# Designing a minibinder against a DUF3717 domain

The target was a bacterial DUF3717 domain-containing protein, and the sequence used may be only one domain of it. Its binding site was mostly helical, with exposed hydrophobic side chains, charged residues along the edges and a histidine-bearing loop.

Target sequence: MAATITREQITAALERCCNANPASGPGHKLHPDASRMADLFGVMLRHGRHAVELAAVEPDIQEAINRWAAD

Starting design, a 90-residue minibinder: SEKYAELIREILEKIRSFVANPPKNPLEEIEKALDKLAEIPAEELPEEPRELEEELRRMIEAGEIPASIGQIIIRIARAAFEEKERLRRQ

Here is the predicted structure of the unmutated complex.
Amino acid sequence: MAATITREQITAALERCCNANPASGPGHKLHPDASRMADLFGVMLRHGRHAVELAAVEPDIQEAINRWAAD
Amino acid sequence: SEKYAELIREILEKIRSFVANPPKNPLEEIEKALDKLAEIPAEELPEEPRELEEELRRMIEAGEIPASIGQIIIRIARAAFEEKERLRRQ
Repeated sequence: MAATITREQITAALERCCNANPASGPGHKLHPDASRMADLFGVMLRHGRHAVELAAVEPDIQEAINRWAAD
Repeated sequence: SEKYAELIREILEKIRSFVANPPKNPLEEIEKALDKLAEIPAEELPEEPRELEEELRRMIEAGEIPASIGQIIIRIARAAFEEKERLRRQ
């Protein structure tokens, strides 16, 4: 069965990524993985979705989620 | 619209409260308000969440909130507004 990713799992992954990679530099840039996961979260908000199938997500975003998902 | 302005104020008030009482997961604390914002019809929304972005950037520069938290919220809002524009083209 394809895994589903909830908005709660995305916020946890975002927190993990940002704790390991604080925004820094002149523009306070986010880690690229945090940007990708934030983009997905925003799209889910717009559609009123609380979960999505991971396989339906763009590959770059899938990889970001897999890197920062809790074990 | 008045609904949009009210929700932006609600979100910003909640974020300002994080200064005194930092939550463990800030996104969860504002998620309900963000859902309400996303429910506003596209014709009632501005093209960009400019007011939200401007205040969050000010708070980041003033050191009032962690930069990562502010930038994540800005990015989420931009993505939600950009998705509205993409849906309009379909």

The binder met this site with helices 2 and 4 and part of helix 3. All structures and binding effects described here were computed, and none was measured. Each variant was built on and compared with the parent sequence, meaning the best design up to that point.

## 1. I76S and K84M

The variant with I76S and K84M was predicted to bind more strongly than the starting design. In helix 4, Ile76 had rested against target Ala38 and Phe41, whereas the small, polar Ser76 hydrogen-bonded to the backbone of that alanine. Met84 only grazed target Arg46, but it removed a positive charge from beside the arginine. Either change could have helped, and both entered the parent sequence.

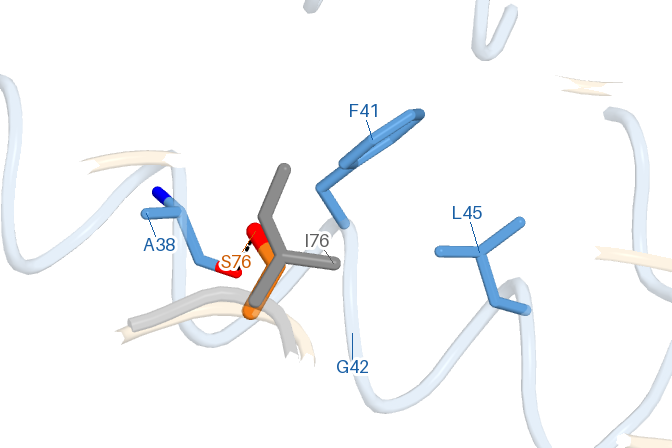
I76S beside target Ala38, Phe41, Gly42 and Leu45, with the old side chain gray, the new one orange and target residues blue. Each close-up shows one of several predicted models, with close polar atoms joined by dashes; the text counts only contacts that most of the models share.

## 2. E31Q, S76L and E83R

The computed effect of E31Q, S76L and E83R was very unfavorable, and no reliable pose emerged. Gln31 lacked the charge for Glu31's salt bridge with target Arg7, and Leu76 lacked serine's hydroxyl. Arg83 probably suited the area around target Arg46 and His47 poorly, since it added positive charge.

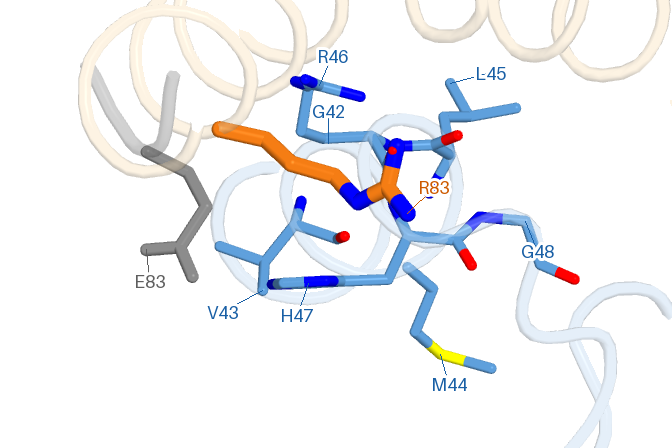
E83R laid onto the parent's pose, near target Val43, Arg46 and His47.

## 3. A67E and M84K

With A67E and M84K, modelled affinity fell far below that of the parent sequence. In helix 4, Glu67 added a hydrogen bond to target His28 and a contact with Ala23, but binder Gln71 lost its bond to the target's Gly27 backbone. Lys84 put a like charge back beside target Arg46. Either disturbance may have outweighed the new contacts.

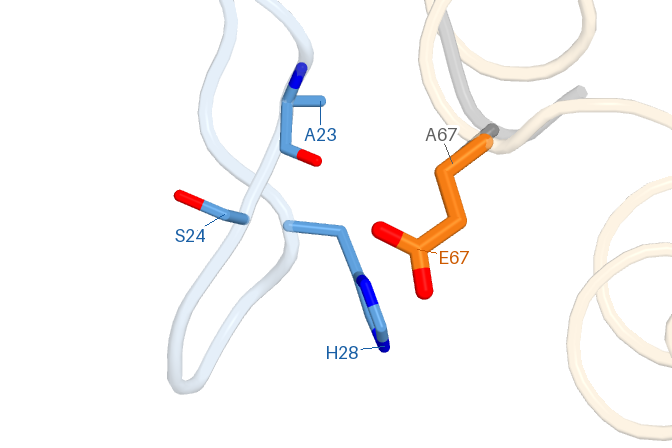
A67E beside target Ala23, Ser24 and His28.

## 4. A38E, A67T and A79I

The variant combining A38E, A67T and A79I was expected to bind much more loosely. Binder Glu38 reached target Gly48, Thr67 added target Ala23, and Ile79 added target Gly42. These gains did not explain the decline, although all three changes enlarged alanines that may have allowed a close fit.

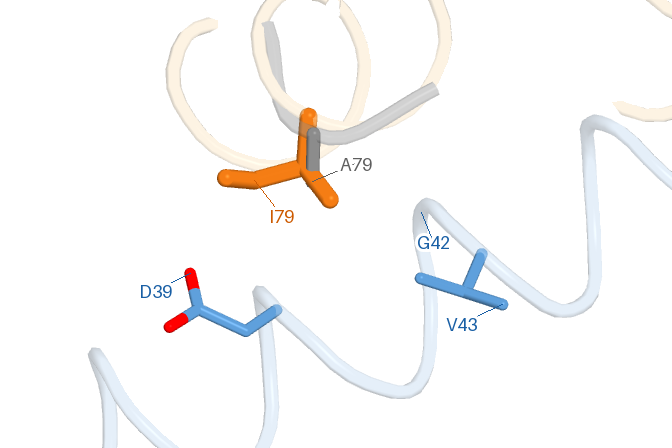
A79I beside target Asp39, Gly42 and Val43.

## 5. D35E and L87M

D35E with L87M seemed roughly neutral for predicted binding. The longer Glu35 in helix 2 kept the salt bridge with target Arg7, and Met87 leaned on target His47 as leucine had. Both changes preserved the local chemistry, and neither was retained at this step.

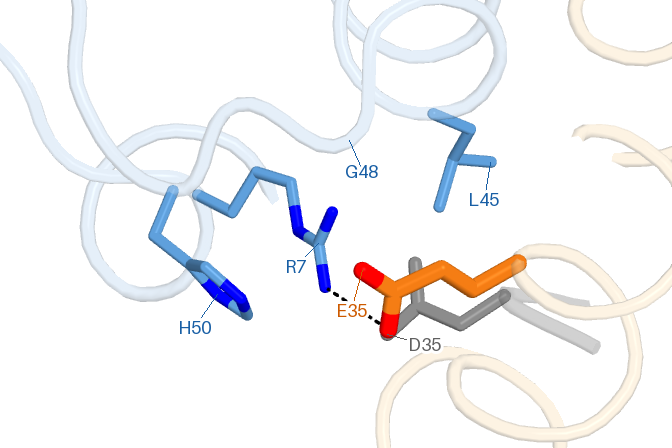
D35E with target Arg7, Leu45, Gly48 and His50.

## 6. A67P, Q71L and S76I

In the computed comparison, A67P, Q71L and S76I came out about equal to the parent sequence, which stayed in place. Pro67 added a contact with target Ala23. Leu71 gave up glutamine's bond to the target's Gly27 backbone and lay along His28, Lys29 and Leu30, while Ile76 returned to target Ala38 and Phe41. Nonpolar contact may have offset the lost hydrogen bonds.

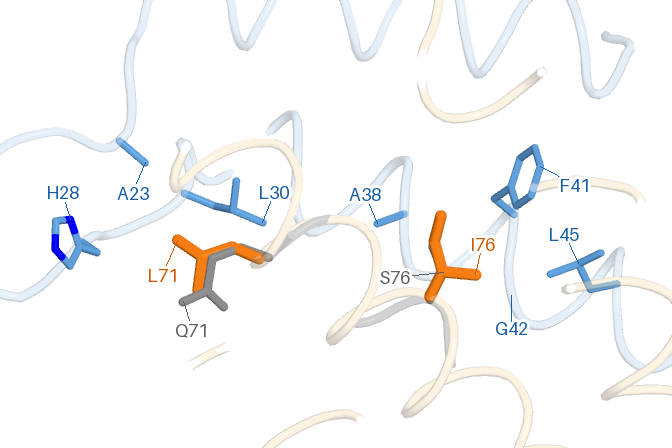
Q71L and S76I with target His28, Leu30, Ala38 and Phe41.

## 7. P26V, E61M and E83L

The variant with P26V, E61M and E83L was predicted to be a far weaker binder. Val26 lost proline's marginal contact with target Glu15, and Met61 in helix 3 could not replace glutamate's hydrogen bond to target His28. Glu83 had spanned target Val43, Arg46 and His47, hydrogen-bonding to the histidine, but Leu83 merely brushed the arginine. Losing polar anchors at both ends of the site was a plausible cause.

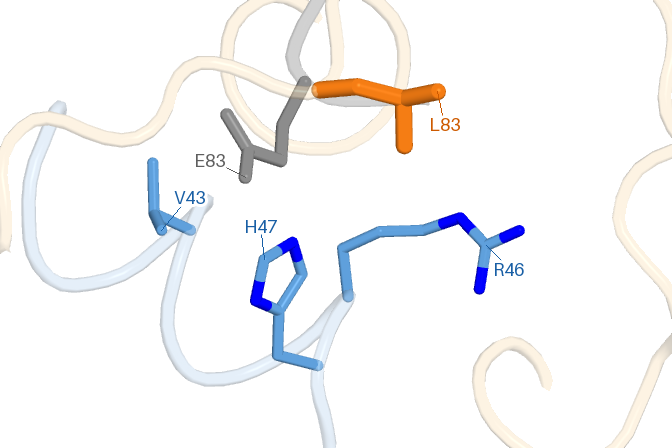
E83L beside target Val43, Arg46 and His47.

## 8. D35E, E61P and E83M

D35E, E61P and E83M had a strongly unfavorable modelled effect. Glu35 maintained the bridge to target Arg7, but Pro61 left target His28 and may have strained helix 3. Met83 still touched target Val43 and His47 without a hydrogen bond, suggesting that similar reach did not replace a carboxylate.

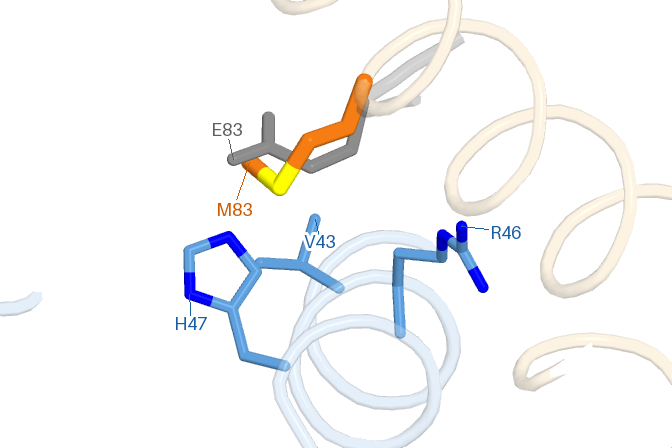
E83M beside target Val43, Arg46 and His47.

## 9. L27V, E31D and S76N

In silico, affinity declined steeply with L27V, E31D and S76N, and the binder could not be placed with confidence. Leu27 had covered target Thr11 and Leu14, and Glu31 had paired with target Arg7, so shortening both may have loosened helix 2. Asn76 also needed more room than serine beside target Ala38.

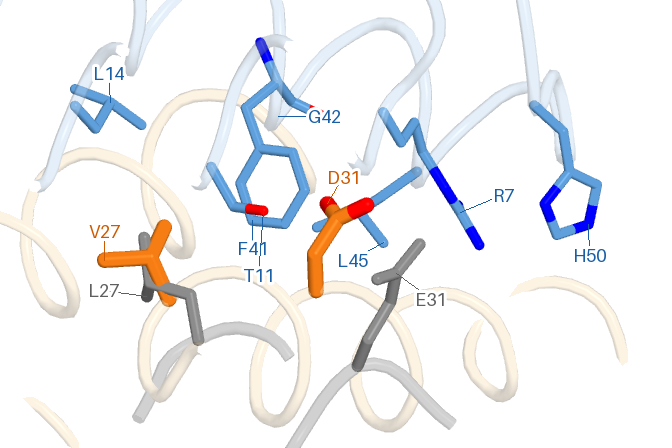
L27V and E31D laid onto the parent's pose, near target Arg7, Thr11, Leu14 and Phe41.

## 10. P26A, I72T and S76F

P26A, I72T and S76F were expected to loosen binding greatly, and the pose was uncertain. Pro26 had contributed little direct contact, but Ile72 had filled a hydrophobic patch of target Leu14, Cys18 and Leu30. The smaller, more polar threonine probably fitted it poorly, and Phe76 may have crowded the surface around target Ala38.

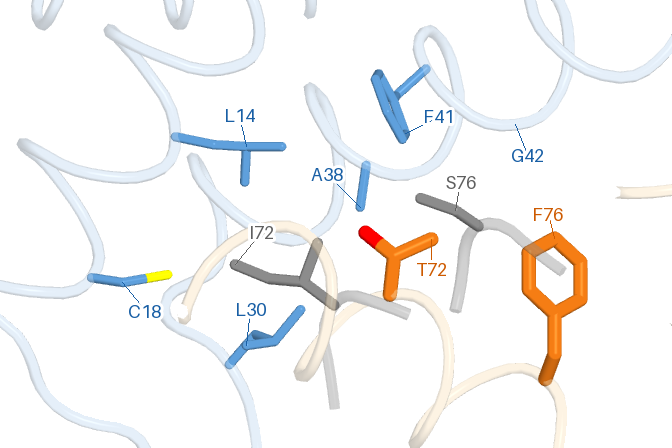
I72T and S76F with target Leu14, Cys18, Leu30, Ala38 and Phe41.

## 11. D35E, E39A and I40A

D35E, E39A and I40A together seemed to help predicted binding. Glu35 kept the bridge to target Arg7 and also reached target Leu45. At the end of helix 2, binder Glu39 and Ile40 had made no lasting target contact. Ala39 now skimmed the target, and Ala40 formed a backbone hydrogen bond with target Arg46.

Since D35E had brought no gain in variant 5, the smaller side chains may have let this segment settle closer. All three changes joined the parent sequence.

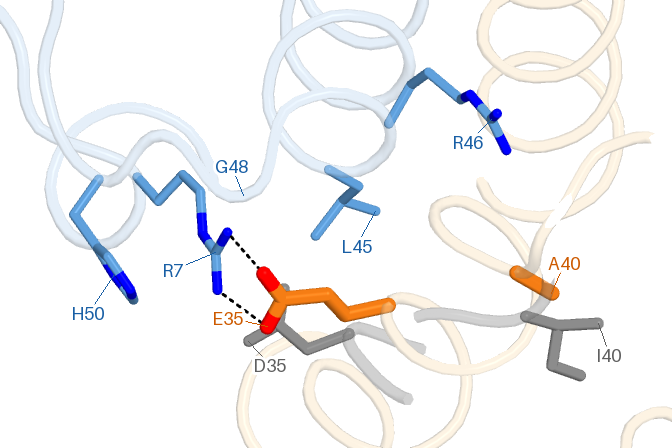
D35E and I40A with target Arg7, Leu45 and Arg46.

## 12. L34F and E83F

L34F with E83F was computed to bind less well than the new parent sequence. Phe34 in helix 2 kept leucine's contact with target Leu45 and added Phe41. Phe83, however, lost target Val43 and His47 and hardly reached Arg46, which probably cost more than the extra aromatic contact supplied.

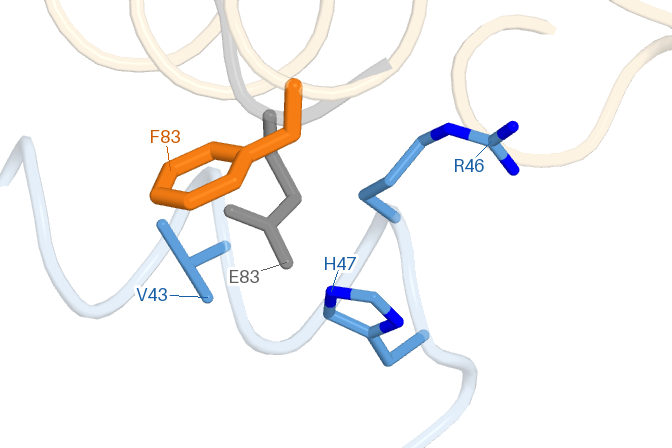
E83F beside target Val43, Arg46 and His47.

## 13. L45W and Q71L

The variant with L45W and Q71L was predicted to be a weaker binder. In a binder loop, Trp45 remained as peripheral to target Arg46 as leucine had been. Leu71 gained contact with target Lys29 but gave up hydrogen bonding to the Gly27 and His28 backbone. Variant 6 had tolerated Q71L, so its cost may have depended on the accompanying changes, or the tryptophan may have been responsible.

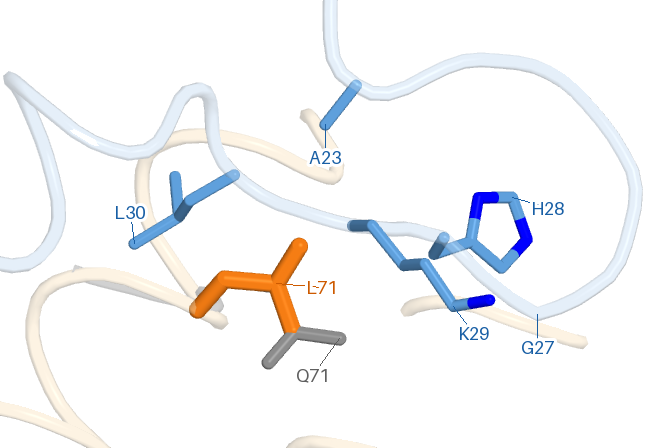
Q71L beside target Gly27, His28, Lys29 and Leu30.

## 14. I60D, E61D and M84K

The net modelled effect of I60D, E61D and M84K was close to null, and they were not kept. Asp61 lost the hydrogen bond to target His28, but Asp60 formed one where isoleucine had offered only nonpolar contact. Binder Ser68 bonded to the target's Ala23 backbone, perhaps offsetting Gln71's lost bonds to that loop. Lys84 lay against target Arg46, showing that this lysine did not always bring a penalty.

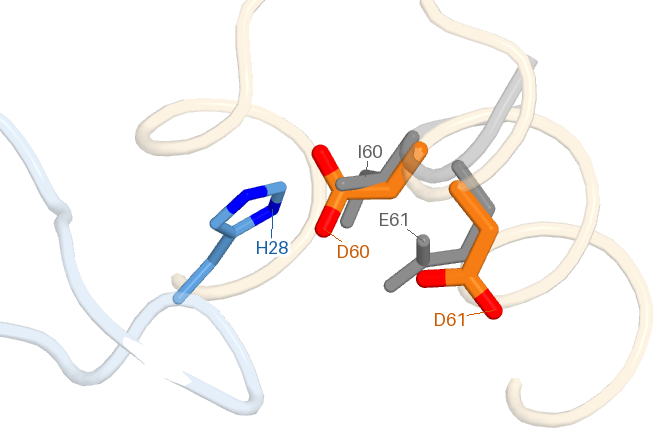
I60D and E61D beside target His28.

## 15. E31R, A39K and M84K

Computed affinity dropped sharply with E31R, A39K and M84K. Arg31 replaced the salt bridge to target Arg7 with a like-charge pairing and lost contact with target Phe41. Lys39 and Lys84 both met target Arg46, whose hydrogen bonds to the binder backbone at positions 38 and 40 disappeared. Repulsion from the target's arginines was the likely explanation.

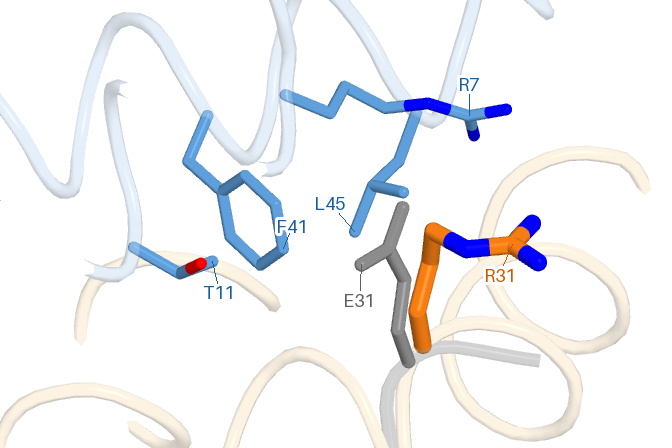
E31R with target Arg7, Thr11, Phe41 and Leu45.

## 16. E28Y, A79Y and E83N

With E28Y, A79Y and E83N, the binder was expected to hold the target far more loosely. Tyr28 removed a like-charge pairing with target Glu8, but the shorter, neutral Asn83 lost all steady target contact. Tyr79 shifted from target Asp39 to Gly42 and Val43, and binder Ser76 lost its hydrogen bond. The bulky ring may have displaced helix 4.

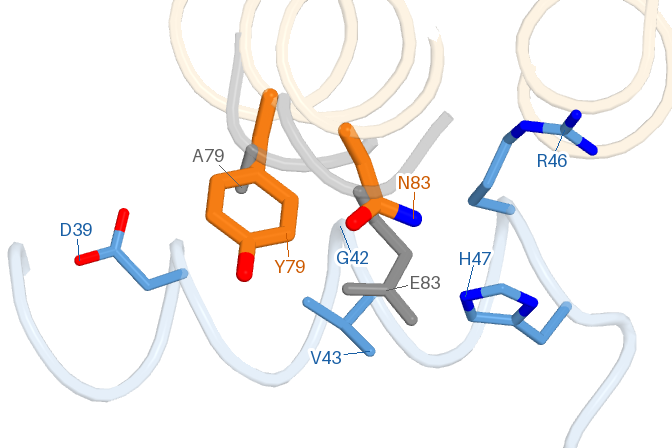
A79Y and E83N with target Asp39, Gly42, Val43, Arg46 and His47.

## 17. E31D, E35R and R57K

E31D, E35R and R57K appeared to hurt predicted binding. Asp31 retained the bridge to target Arg7 but no longer reached target Phe41. Arg35 turned a second bridge to that arginine into a like-charge pairing, the likeliest source of the loss. Position 57 in helix 3 had no stable target contact before or after.

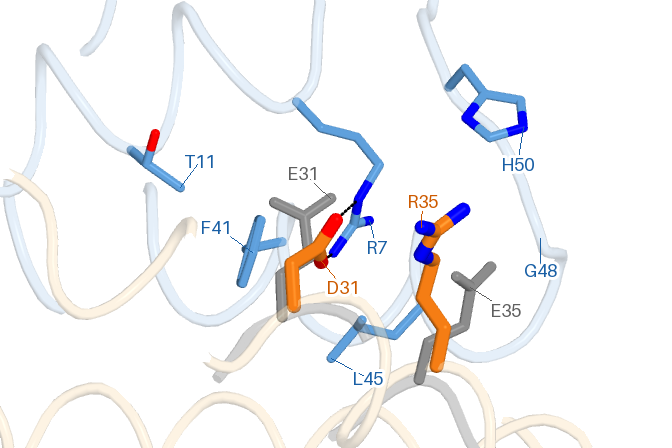
E35R and E31D with target Arg7, Phe41 and Leu45.

## 18. E28D, E61K and E83M

E28D, E61K and E83M were computed to bind worse than the parent sequence. Asp28 traded proximity to target Glu8 for a hydrogen bond to target Thr11. Lys61 lost target His28, however, and Met83 retained only target Val43. The lost bonds to the target's histidines probably outweighed that gain.

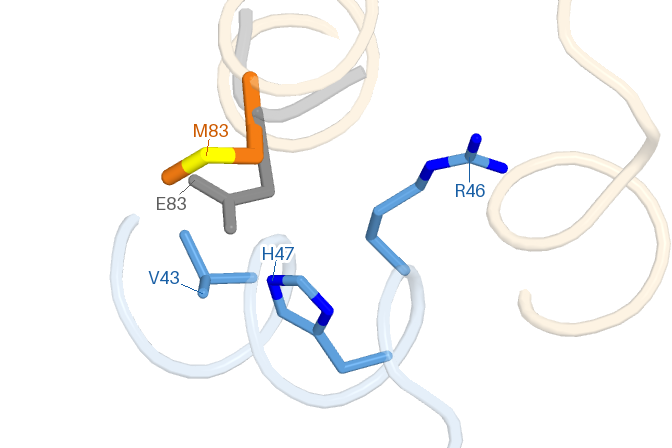
E83M beside target Val43, Arg46 and His47.

## 19. A39Q and S68A

The variant with A39Q and S68A was predicted to bind much like the parent sequence and was not adopted. Gln39 hydrogen-bonded to the target's Leu45 backbone, perhaps compensating for the bonds lost between the binder backbone and target Arg46. Ala68 sat against target Cys18 as serine had, suggesting that the hydroxyl was dispensable.

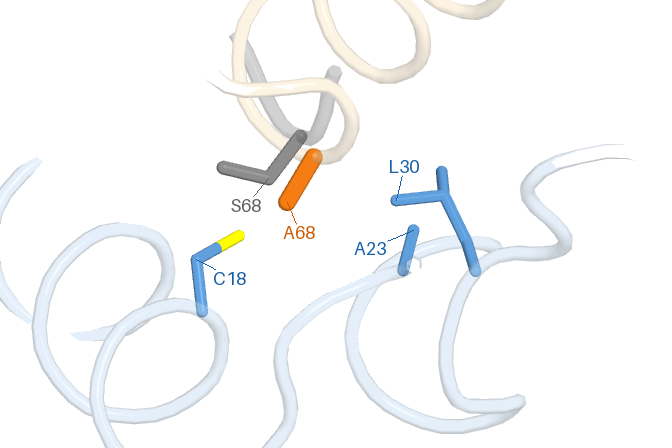
S68A beside target Cys18, Ala23 and Leu30.

## The final design

The best design was variant 11, which carried D35E, E39A, I40A, I76S and K84M. It was predicted to bind far better than the starting design, with a confidently modelled interface.

Final sequence: SEKYAELIREILEKIRSFVANPPKNPLEEIEKALEKLAAAPAEELPEEPRELEEELRRMIEAGEIPASIGQIIIRSARAAFEEMERLRRQ

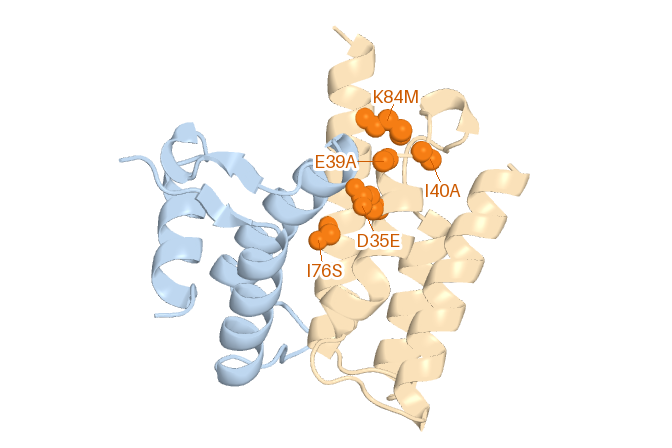
The final complex, with the target pale blue, the binder pale orange and side chains that differ from the start as orange spheres.

## What the predictions favored

Because changes always came in groups, preferences at single positions remained inferences. The clearest pattern was for glutamate at binder positions 31, facing target Arg7, and 83, facing target Arg46 and His47. Every variant that replaced either had weaker predicted binding. The models also favored an acid at binder position 35 and one at 60 or 61 to hydrogen-bond with target His28.

Binder Leu27, Leu34 and Ile72 supplied the hydrophobic contact, while binder Arg75, never varied, paired with target Asp39. The favored design had small residues at binder positions 38 to 40, 67 and 79. Serine or isoleucine could serve at 76, and Gln71 and Met84 were replaceable in some combinations.

The predictions argued against positive charge facing target Arg7, clusters of it near target Arg46, shrinking the binder's hydrophobic anchors, and adding bulk where helix 4 lay close to the target. Extra contacts alone were a poor guide to predicted affinity.